Mutations in an antibody Fv modelled against a bacterial thioesterase

The surface covered by the antibody Fv comprised neighbouring strands of a bacterial thioesterase, the end of a helix and the adjoining loops, with hydrophobic side chains lying between acidic ones. All structures and binding changes described here came from computation, and none was confirmed by measurement.

Target sequence: MEPSAGDARCFGCGPENEAGLHLDFRQTGTTTVECIYIVPAHLCGGPRTVHGGIQATILDEALGKAAQAGFADGPRRRIVTAEFSLRYRRPAPLGEPLTARAELVRVEGANVFVRGALFGSDGTELTTAEARWKVTGLAEE

Starting design: VH: QVQLQESGPGLVAPSQSLSITCTVSGFSLTSYTVNWVRQPPGKGLEWLGMIGLAGNAKYNSALKSRLSISKDNSKSQVFLKMNSLHTDDTARYYCARADKDIMDYWGQGTTLTVSS VL: DIVLTQSPASLSASVGETVTITCRASGNIGTKLAWYQQKQGKSPQLLVYSASNLADGVPSRFSGSGSGTQYSLKINSLQPEDFGSYYCQHYYKTPRTFGGGTKLEIK

The two are predicted to dock like this:
Amino acid sequence: MEPSAGDARCFGCGPENEAGLHLDFRQTGTTTVECIYIVPAHLCGGPRTVHGGIQATILDEALGKAAQAGFADGPRRRIVTAEFSLRYRRPAPLGEPLTARAELVRVEGANVFVRGALFGSDGTELTTAEARWKVTGLAEE
Amino acid sequence: QVQLQESGPGLVAPSQSLSITCTVSGFSLTSYTVNWVRQPPGKGLEWLGMIGLAGNAKYNSALKSRLSISKDNSKSQVFLKMNSLHTDDTARYYCARADKDIMDYWGQGTTLTVSS
Amino acid sequence: DIVLTQSPASLSASVGETVTITCRASGNIGTKLAWYQQKQGKSPQLLVYSASNLADGVPSRFSGSGSGTQYSLKINSLQPEDFGSYYCQHYYKTPRTFGGGTKLEIK
């Protein structure tokens, strides 16, 4: 399954942003998305660990893709992050596959609630995230 | 307690339209999707479609041109409409709640007979 | 569309026996498979989700297994209340599809 396309120059998933992460999300259910990503060494926070801000970028993209998944097969919506929180539970290692997962939790009017997490290669939950996104209109084509 | 209850016309003539209402309680349509499934007499289960959290519907490929699924979150109701009925559409029609795509609670179903 | 082929279409067994029902998918469904039990005149009830996880309240004599395209439901020590029809169903993508069903009759 394919999630909706993002901005070509987005830092997280944009294919035309040479400095970006080039995250490649796939839709794994009606309301769920996933990306497997190996974080390169230059994005370190500590000697062998992923910078907390890079983890936040990965999870922000996951949560946005999950939010947009609720509108699949209809007009693409313009949605923006209204609230975003993270909890860093364990260090995220560089140089090995990490799995980012996110799901749409509920939709109440214009408010879209999503949650996600980053997992190590052994399935350990490394960082969790919750967000409220807001629908502000239809997306431009 | 989670409950779903289907309500429909029972008997309809060919070429007319079907409208069935699924009334739900014990959960919110803002947090759970609802699927429609039918079962012709003596036969297996056939998925018809679903209504998502944001109100977008998805349909069985073969029936898509004849189906419309919608909901009203404030009334706790999901609606199934089917046009251009055939005798082959005679079946028991169910609505079912899905938790992350898994249909965990089903209504009792309502029988539709399409006959002249 | 993913086609699920269920076998056998019917079977008879005695109380206390072990039976296995199979479900083959026309493409990889990533363990996104559920099993339902339907007793005569009743609505389907969820037995198993994610190929191997028992739904709440389902007796441990039921077990599901499989991956990729091959899945099975096993009922150990068959009880009188286990007769009825069993359906596999995938939720890997839309449209969802069901297997053709297996009618289990108790001798």
């Amino acid at each position: 399954m394919e999630p909706s396309a993002g901005d070509a120059r987005c830092f997280g998933c944009g294919p035309e942003n040479e400095a970006g992460l080039h995250l490649d999300f796939r839709q794994t259910g009606t309301t769920t998305v996933e990306c497997i990503y190996i974080v390169p060494a230059h994005l370190c926070g500590g000697p062998r660990t992923v910078h907390g801000g890079i983890q936040a970028t990965i999870l922000d993209e996951a949560l946005g893709k999950a939010a947009q998944a609720g509108f699949a097969d209809g007009p693409r919506r313009r949605i923006v992050t209204a609230e975003f929180s993270l909890r860093y539970r364990r260090p995220a290692p560089l140089g090995e596959p990490l799995t980012a997962r996110a799901e749409l939790v509920r939709v109440e009017g214009a408010n879209v609630f999503v949650r996600g997490a980053l997992f190590g290669s052994d399935g350990t939950e490394l960082t969790t995230a919750e967000a409220r996104w807001k629908v502000t209109g239809l997306a431009e084509e | 307690q989670v409950q779903l209850q289907e309500s429909g016309p029972g008997l309809v003539a060919p070429s007319q339209s079907l409208s069935i209402t699924c009334t739900v309680s014990g959960f919110s349509l803002t947090s759970y999707t609802v699927n429609w499934v039918r079962q012709p007499p003596g036969k297996g289960l056939e998925w018809l479609g679903m209504i998502g959290l944001a109100g977008n519907a998805k349909y069985n490929s073969a029936l898509k041109s004849r189906l419309s699924i919608s909901k009203d979150n404030s009334k706790s109701q999901v609606f199934l409409k089917m046009n251009s009925l055939h005798t082959d559409d005679t079946a028991r029609y169910y609505c079912a709640r899905a938790d992350k795509d898994i249909m965990d609670y089903w209504g009792q179903g309502t029988t539709l007979t399409v006959s002249s | 569309d993913i086609v699920l082929t269920q076998s056998p279409a019917s079977l008879s067994a005695s109380v206390g026996e072990t039976v296995t029902i199979t479900c083959r998918a026309s493409g990889n469904i990533g363990t996104k498979l559920a099993w339902y039990q339907q007793k005569q005149g009743k609505s389907p009830q969820l037995l198993v989700y994610s190929a191997s996880n028992l739904a709440d309240g389902v007796p441990s004599r039921f077990s599901g297994s499989g991956s990729g395209t091959q899945y099975s439901l096993k009922i150990n020590s068959l009880q009188p209340e286990d007769f009825g029809s069993y359906y596999c169903q995938h939720y890997y993508k839309t449209p969802r599809t069901f297997g053709g069903g297996t009618k289990l009759e108790i001798k």

Residues are numbered sequentially along each chain, not by an antibody scheme, and binder residues are labelled VH or VL. Each step mutated the best design so far and was compared with it.

1. The first step combined VH Leu53Gly with VL Lys32Ala. The leucine, in CDR-H2, rested against target Leu104, while the CDR-L1 lysine grazed target Thr28. Introducing the pair greatly decreased predicted affinity, and the starting design was retained. The variant could not be placed reliably on the target. Glycine may have stripped away a useful hydrophobic contact, although the lysine mutation could also have contributed.

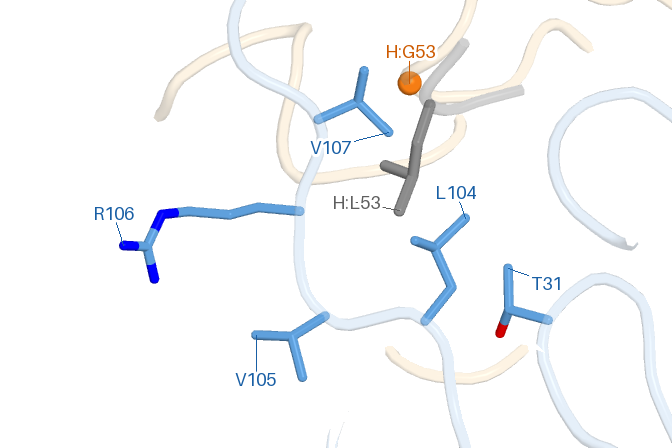
VH Leu53Gly overlaid on the earlier pose near target Leu104 and Val107, with the old side chain in gray, the new in orange and target residues in blue. Dashes in these pictures mark polar contacts in a single prediction; some don't hold up in repeat predictions, and the text doesn't count them.

2. VH Leu53Tyr/Ala54Val enlarged both that leucine and the adjacent alanine, which lay against target Phe71 and Val107. Of the two designs, the starting one was predicted to be by far the better binder, and it was kept. No dependable complex emerged, perhaps because the hydrophobic patch could not accommodate the added bulk.

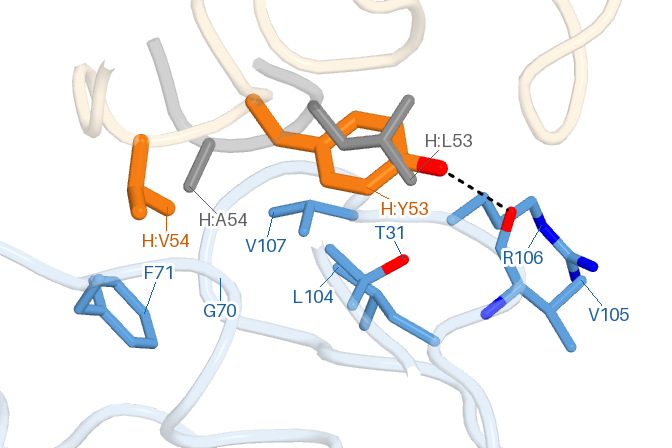
VH Leu53Tyr/Ala54Val beside target Phe71, Leu104 and Val107.

3. VH Leu53Tyr/Lys58Arg paired the same tyrosine with a change to the CDR-H2 lysine that formed a salt bridge with target Asp73. The mutations probably left the Fv binding much less tightly, according to the model, and were discarded. The binding mode was unresolved. Since arginine preserves the charge, the tyrosine was the likelier cause, though it was not tested alone.

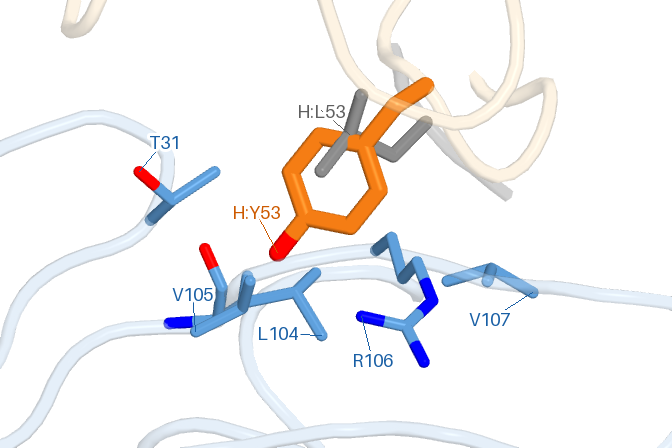
VH Leu53Tyr overlaid on the earlier pose near target Leu104 and Val107.

4. VH Ser31Gln/Ala54Phe/Asp101His altered all three heavy-chain loops. The serine brushed target Val105 and Arg106, the alanine met target Phe71 and Val107, and the aspartate hydrogen-bonded to the backbone and side chain of target Thr30. The combination was predicted to lower binding sharply and was dropped. With no trustworthy structure, crowding and the loss of the aspartate's hydrogen bonds both remained plausible causes.

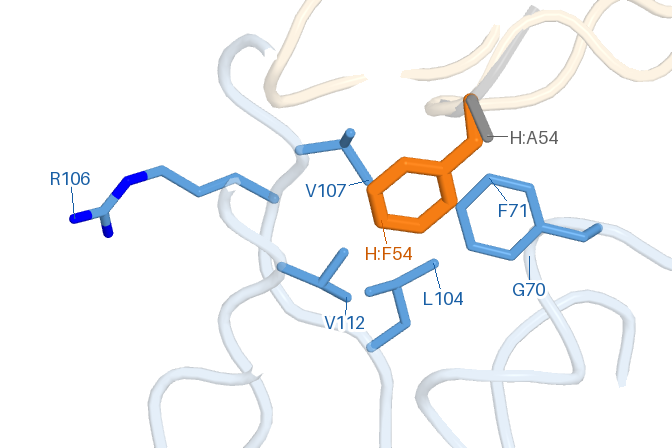
VH Ala54Phe overlaid on the earlier pose near target Phe71 and Val107.

5. In VH Tyr32Arg/Asn56Phe, the CDR-H1 tyrosine had no persistent target contact, whereas the CDR-H2 asparagine hydrogen-bonded to the backbone of target Gly70 and Ala72. The variant gained predicted affinity and became the best design so far. The new ring lay along target Phe71, Asp73 and Gly74, the arginine made no lasting contact, and VL Lys32 acquired a hydrogen bond to the backbone of target Thr28. Either the ring's broader contact or an indirect effect of the arginine could have been responsible.

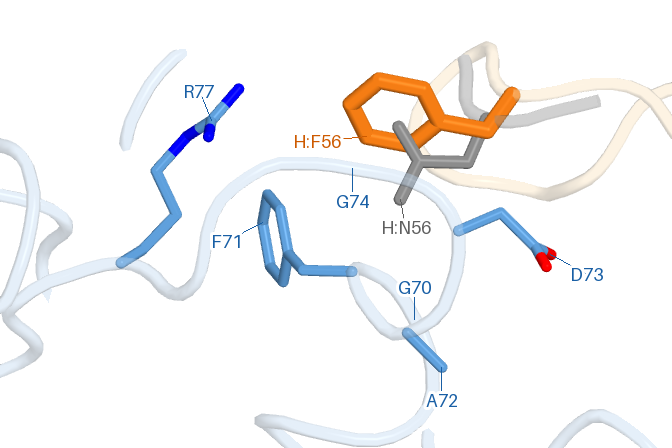
VH Asn56Phe beside target Gly70, Phe71, Ala72, Asp73 and Gly74.

6. VL Arg96Tyr replaced a CDR-L3 arginine that hydrogen-bonded to target Thr30. Introducing it increased predicted affinity, and it was carried forward. The tyrosine made only glancing contact with that threonine, so the contacts did not explain the gain. A neutral ring may have suited this position near the VH–VL junction better than a charge that is costly to bury.

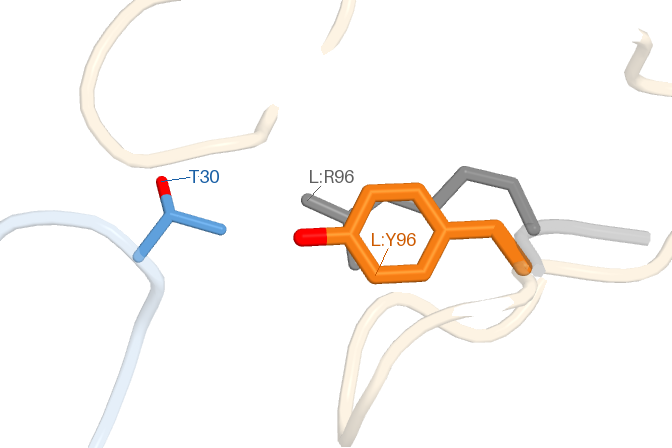
VL Arg96Tyr beside target Thr30.

7. VH Thr30Trp changed a CDR-H1 residue that shared a backbone hydrogen bond with target Val107 and leaned on target Glu108. Of the two, the best design so far was much the better predicted binder, and it stood. The variant had no well-defined placement. A backbone bond requires close approach to the target strand, which the large indole may have prevented.

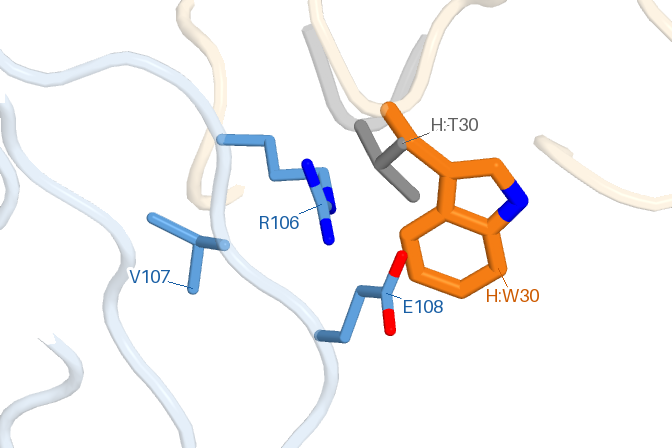
VH Thr30Trp beside target Arg106, Val107 and Glu108.

8. VH Thr33Ile/Gly52Lys was combined with VL Tyr92Asp. Neither heavy-chain residue touched the target consistently, and the tyrosine only skimmed target Met1. In the model, these mutations probably tightened binding, and all three were adopted. Both new VH side chains contacted target Thr30, and the lysine added a hydrogen bond to the backbone of target Ala72 and a salt bridge with target Asp73. VL Tyr96 now hydrogen-bonded to target Thr30, VH Met50 eased away from it, and VL Asp92 made no stable contact. Filling unused space and complementing the target's negative charge offered a likely explanation, but no single mutation could be credited.

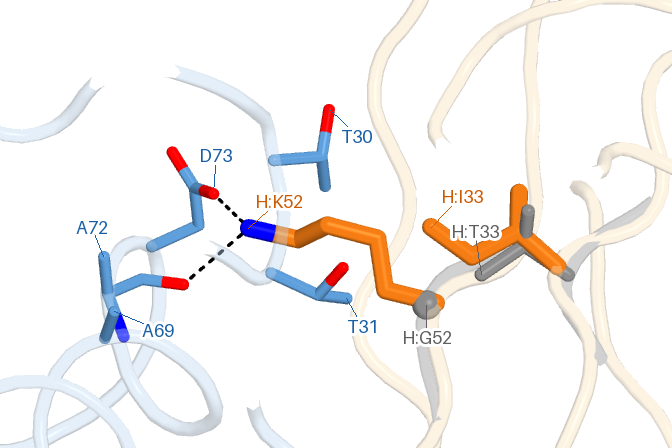
VH Thr33Ile/Gly52Lys beside target Thr30, Ala72 and Asp73.

9. VH Phe56Asn restored the original residue in place of the ring lying along target Phe71, Asp73 and Gly74. The reversion was predicted to leave binding essentially intact, and the phenylalanine was retained. The asparagine hydrogen-bonded to the backbone of target Ala72, while target Val107 gained contact with VH Thr30 and lost it with VH Ala54. Polar and aromatic contacts appeared interchangeable in this background, which cautioned against attributing the gain in step 5 to the ring.

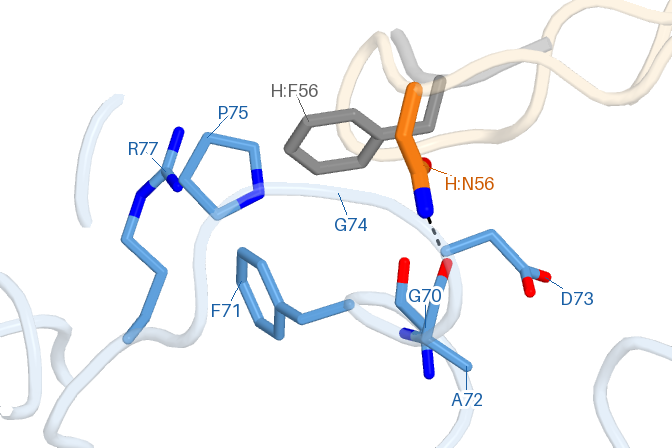
VH Phe56Asn beside target Phe71, Ala72, Asp73 and Gly74.

10. VH Ser31Gly/Ile33Leu/Ala54Val modified the serine near target Val105 and Arg106, the isoleucine against target Thr30 and the alanine against target Phe71 and Val107. The variant lost much of its predicted affinity and was set aside. Its position on the target was uncertain. As in steps 2 and 4, a larger residue at VH position 54 may have fitted poorly, though the changes in CDR-H1 could also have mattered.

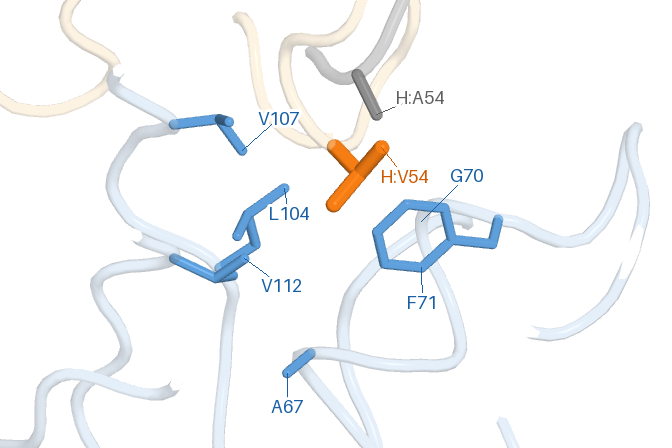
VH Ala54Val beside target Phe71, Leu104 and Val107.

11. VH Leu53Phe/Lys58Arg was joined by VL Tyr96Gly. The leucine by then touched target Leu104 and Val107, the lysine paired with target Asp73, and the tyrosine hydrogen-bonded to target Thr30. Introducing the three greatly decreased predicted affinity, and none was kept. The phenylalanine spread across target Thr31 and Leu104 to Val107, the arginine preserved the salt bridge, and the glycine made no sustained contact. Loss of the tyrosine or strain around the new ring may have outweighed the wider contact.

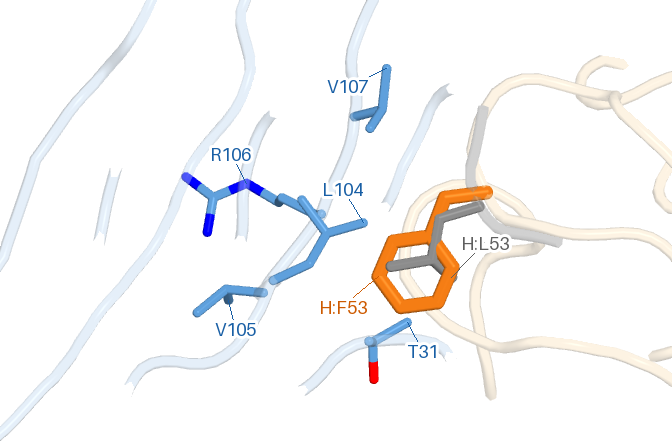
VH Leu53Phe beside target Thr31, Leu104, Val105, Arg106 and Val107.

12. VH Ile33Asn/Ala54Asn placed amides where nonpolar side chains had met target Thr30 and the target Phe71–Val107 patch, respectively. Of the two designs, the best so far was predicted to bind far better and remained in place. No credible complex was obtained. Burying amides without hydrogen-bond partners is costly, and the larger residue at VH position 54 may also have been cramped.

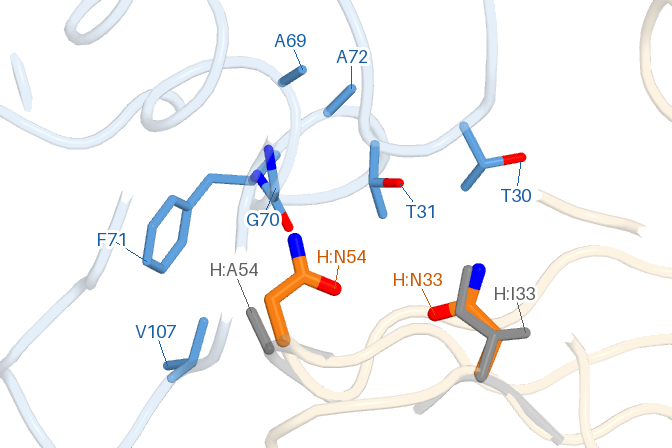
VH Ile33Asn/Ala54Asn overlaid on the earlier pose near target Thr30, Phe71 and Val107.

13. VH Thr30Ile/Lys100Arg changed the threonine beside target Val107 and Glu108, together with the CDR-H3 lysine that formed a salt bridge with target Glu103. By prediction, the pair probably left binding far weaker, and it was not retained. The variant could not be positioned with confidence. A larger, nonpolar residue may again have disturbed the approach to the strand, although arginine could also have altered the salt bridge's geometry.

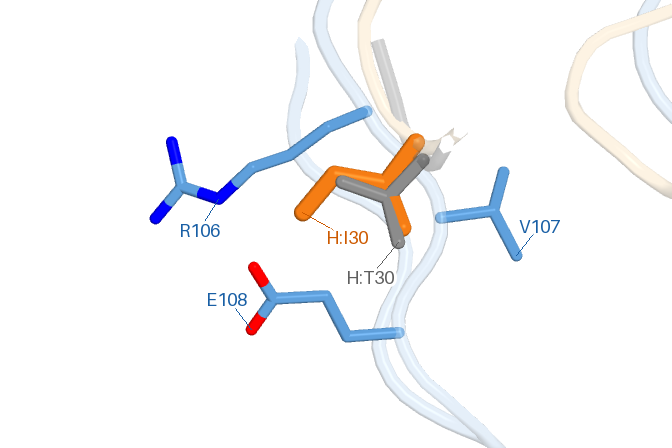
VH Thr30Ile overlaid on the earlier pose near target Val107 and Glu108.

14. VH Thr30Phe/Met50Glu varied the same threonine and a CDR-H2 methionine in marginal contact with target Thr30. The mutations were predicted to lower binding substantially and were discarded. The model settled on no reliable arrangement. The ring plausibly crowded the strand, as proposed for tryptophan, while the glutamate may have carried a charge into a sheltered position.

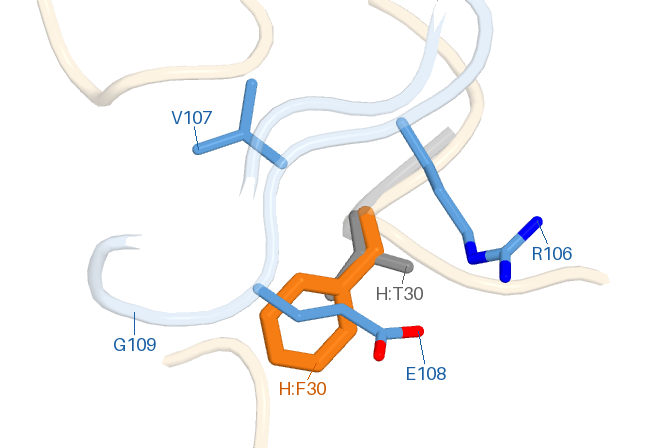
VH Thr30Phe overlaid on the earlier pose near target Val107 and Glu108.

15. VH Lys52Arg/Leu53Ile was combined with VL Tyr96His. The lysine engaged target Thr30, Ala72 and Asp73, the leucine met target Leu104 and Val107, and the tyrosine hydrogen-bonded to target Thr30. The variant lost predicted affinity, though less severely than the preceding one, and was not adopted. Arginine reproduced the lysine's contacts and isoleucine added target Arg106, but histidine only grazed target Thr30. VH Ala54 also parted from target Val107, and VH Phe56 from target Asp73. The missing hydrogen bond and a less snug CDR-H2 may both have contributed.

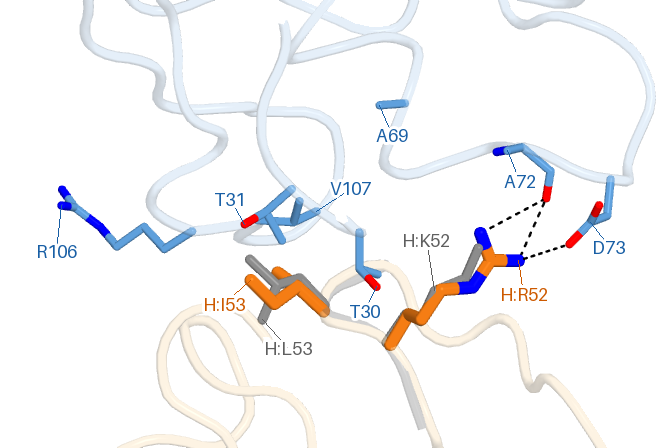
VH Lys52Arg/Leu53Ile beside target Thr30, Ala72, Asp73, Arg106 and Val107.

16. VH Ser31Leu enlarged the serine that lightly touched target Val105 and Arg106. Introducing it greatly decreased predicted affinity, and the serine was kept. No convincing complex was found, and the serine's sparse contacts did not explain so large an effect. Because the variants carrying glutamine or glycine here had also fared badly, a small polar side chain may have helped to shape CDR-H1.

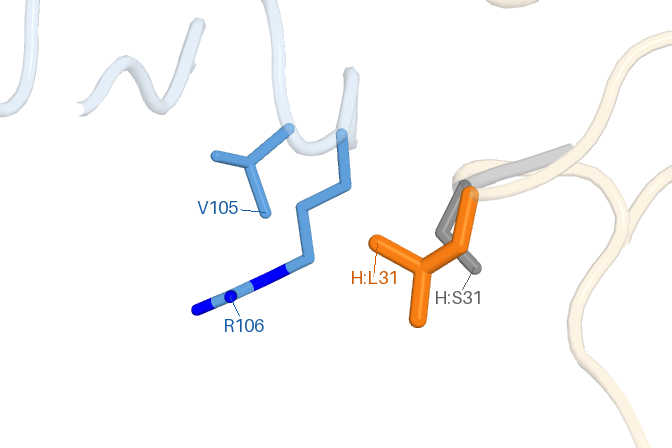
VH Ser31Leu overlaid on the earlier pose near target Val105 and Arg106.

17. VH Met50Thr/Phe56Ile replaced the methionine near target Thr30 and the ring along target Phe71, Asp73 and Gly74. Of the two designs, the best so far was much the better predicted binder, and it was retained. The variant's binding mode remained undetermined. Branched isoleucine may have followed the target loop less well than planar phenylalanine or asparagine, or the methionine may have supported the antibody's own loops.

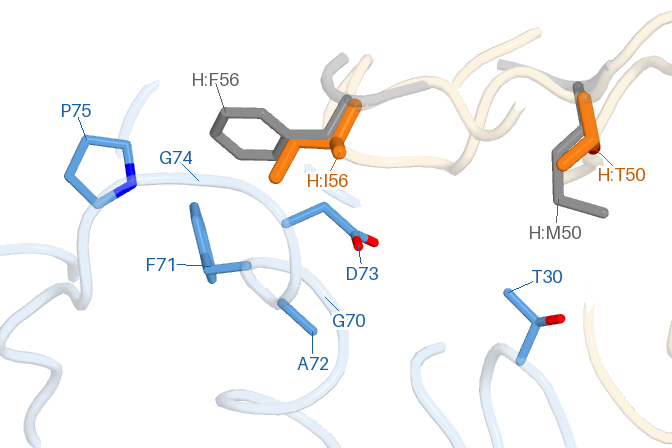
VH Met50Thr/Phe56Ile overlaid on the earlier pose near target Thr30, Phe71 and Asp73.

The best design overall was that of step 8, carrying VH Tyr32Arg/Thr33Ile/Gly52Lys/Asn56Phe and VL Tyr92Asp/Arg96Tyr. It was predicted to bind far better than the starting design, although its interface was modelled with only moderate confidence.

Final design: VH: QVQLQESGPGLVAPSQSLSITCTVSGFSLTSRIVNWVRQPPGKGLEWLGMIKLAGFAKYNSALKSRLSISKDNSKSQVFLKMNSLHTDDTARYYCARADKDIMDYWGQGTTLTVSS VL: DIVLTQSPASLSASVGETVTITCRASGNIGTKLAWYQQKQGKSPQLLVYSASNLADGVPSRFSGSGSGTQYSLKINSLQPEDFGSYYCQHYDKTPYTFGGGTKLEIK

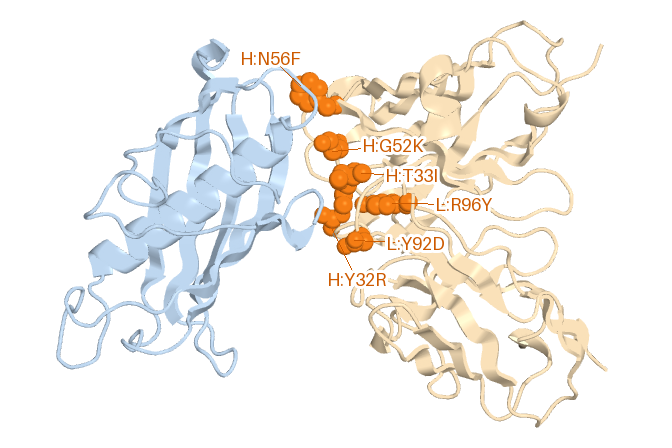
The whole final complex, with the target in pale blue, the binder in pale orange and side chains differing from the start as orange spheres.

The predictions favored a binder that surrounded target Thr30 with nonpolar contact from VH Ile33 and hydrogen bonds from VH Asp101 and VL Tyr96, the last being preferred to arginine. They also favored positive charge opposite the target's acidic residues, with VH Lys52 and Lys58 facing Asp73 and VH Lys100 facing Glu103. The hydrophobic patch of target Phe71, Leu104 and Val107 was best met by the modest side chains of VH Leu53 and Ala54, while VH position 56 accepted either phenylalanine or asparagine. Small polar residues were preferred at VH positions 30 and 31, beside the target strand, and VL Lys32 supplied a hydrogen bond to the backbone of target Thr28.

The clearest changes to avoid were bulky hydrophobic residues at VH positions 30 and 31, where single mutations sufficed for large predicted losses. The predictions also argued against enlarging VH Ala54 or replacing VH Leu53, VH Met50 or VL Tyr96, although those changes were only ever made alongside others.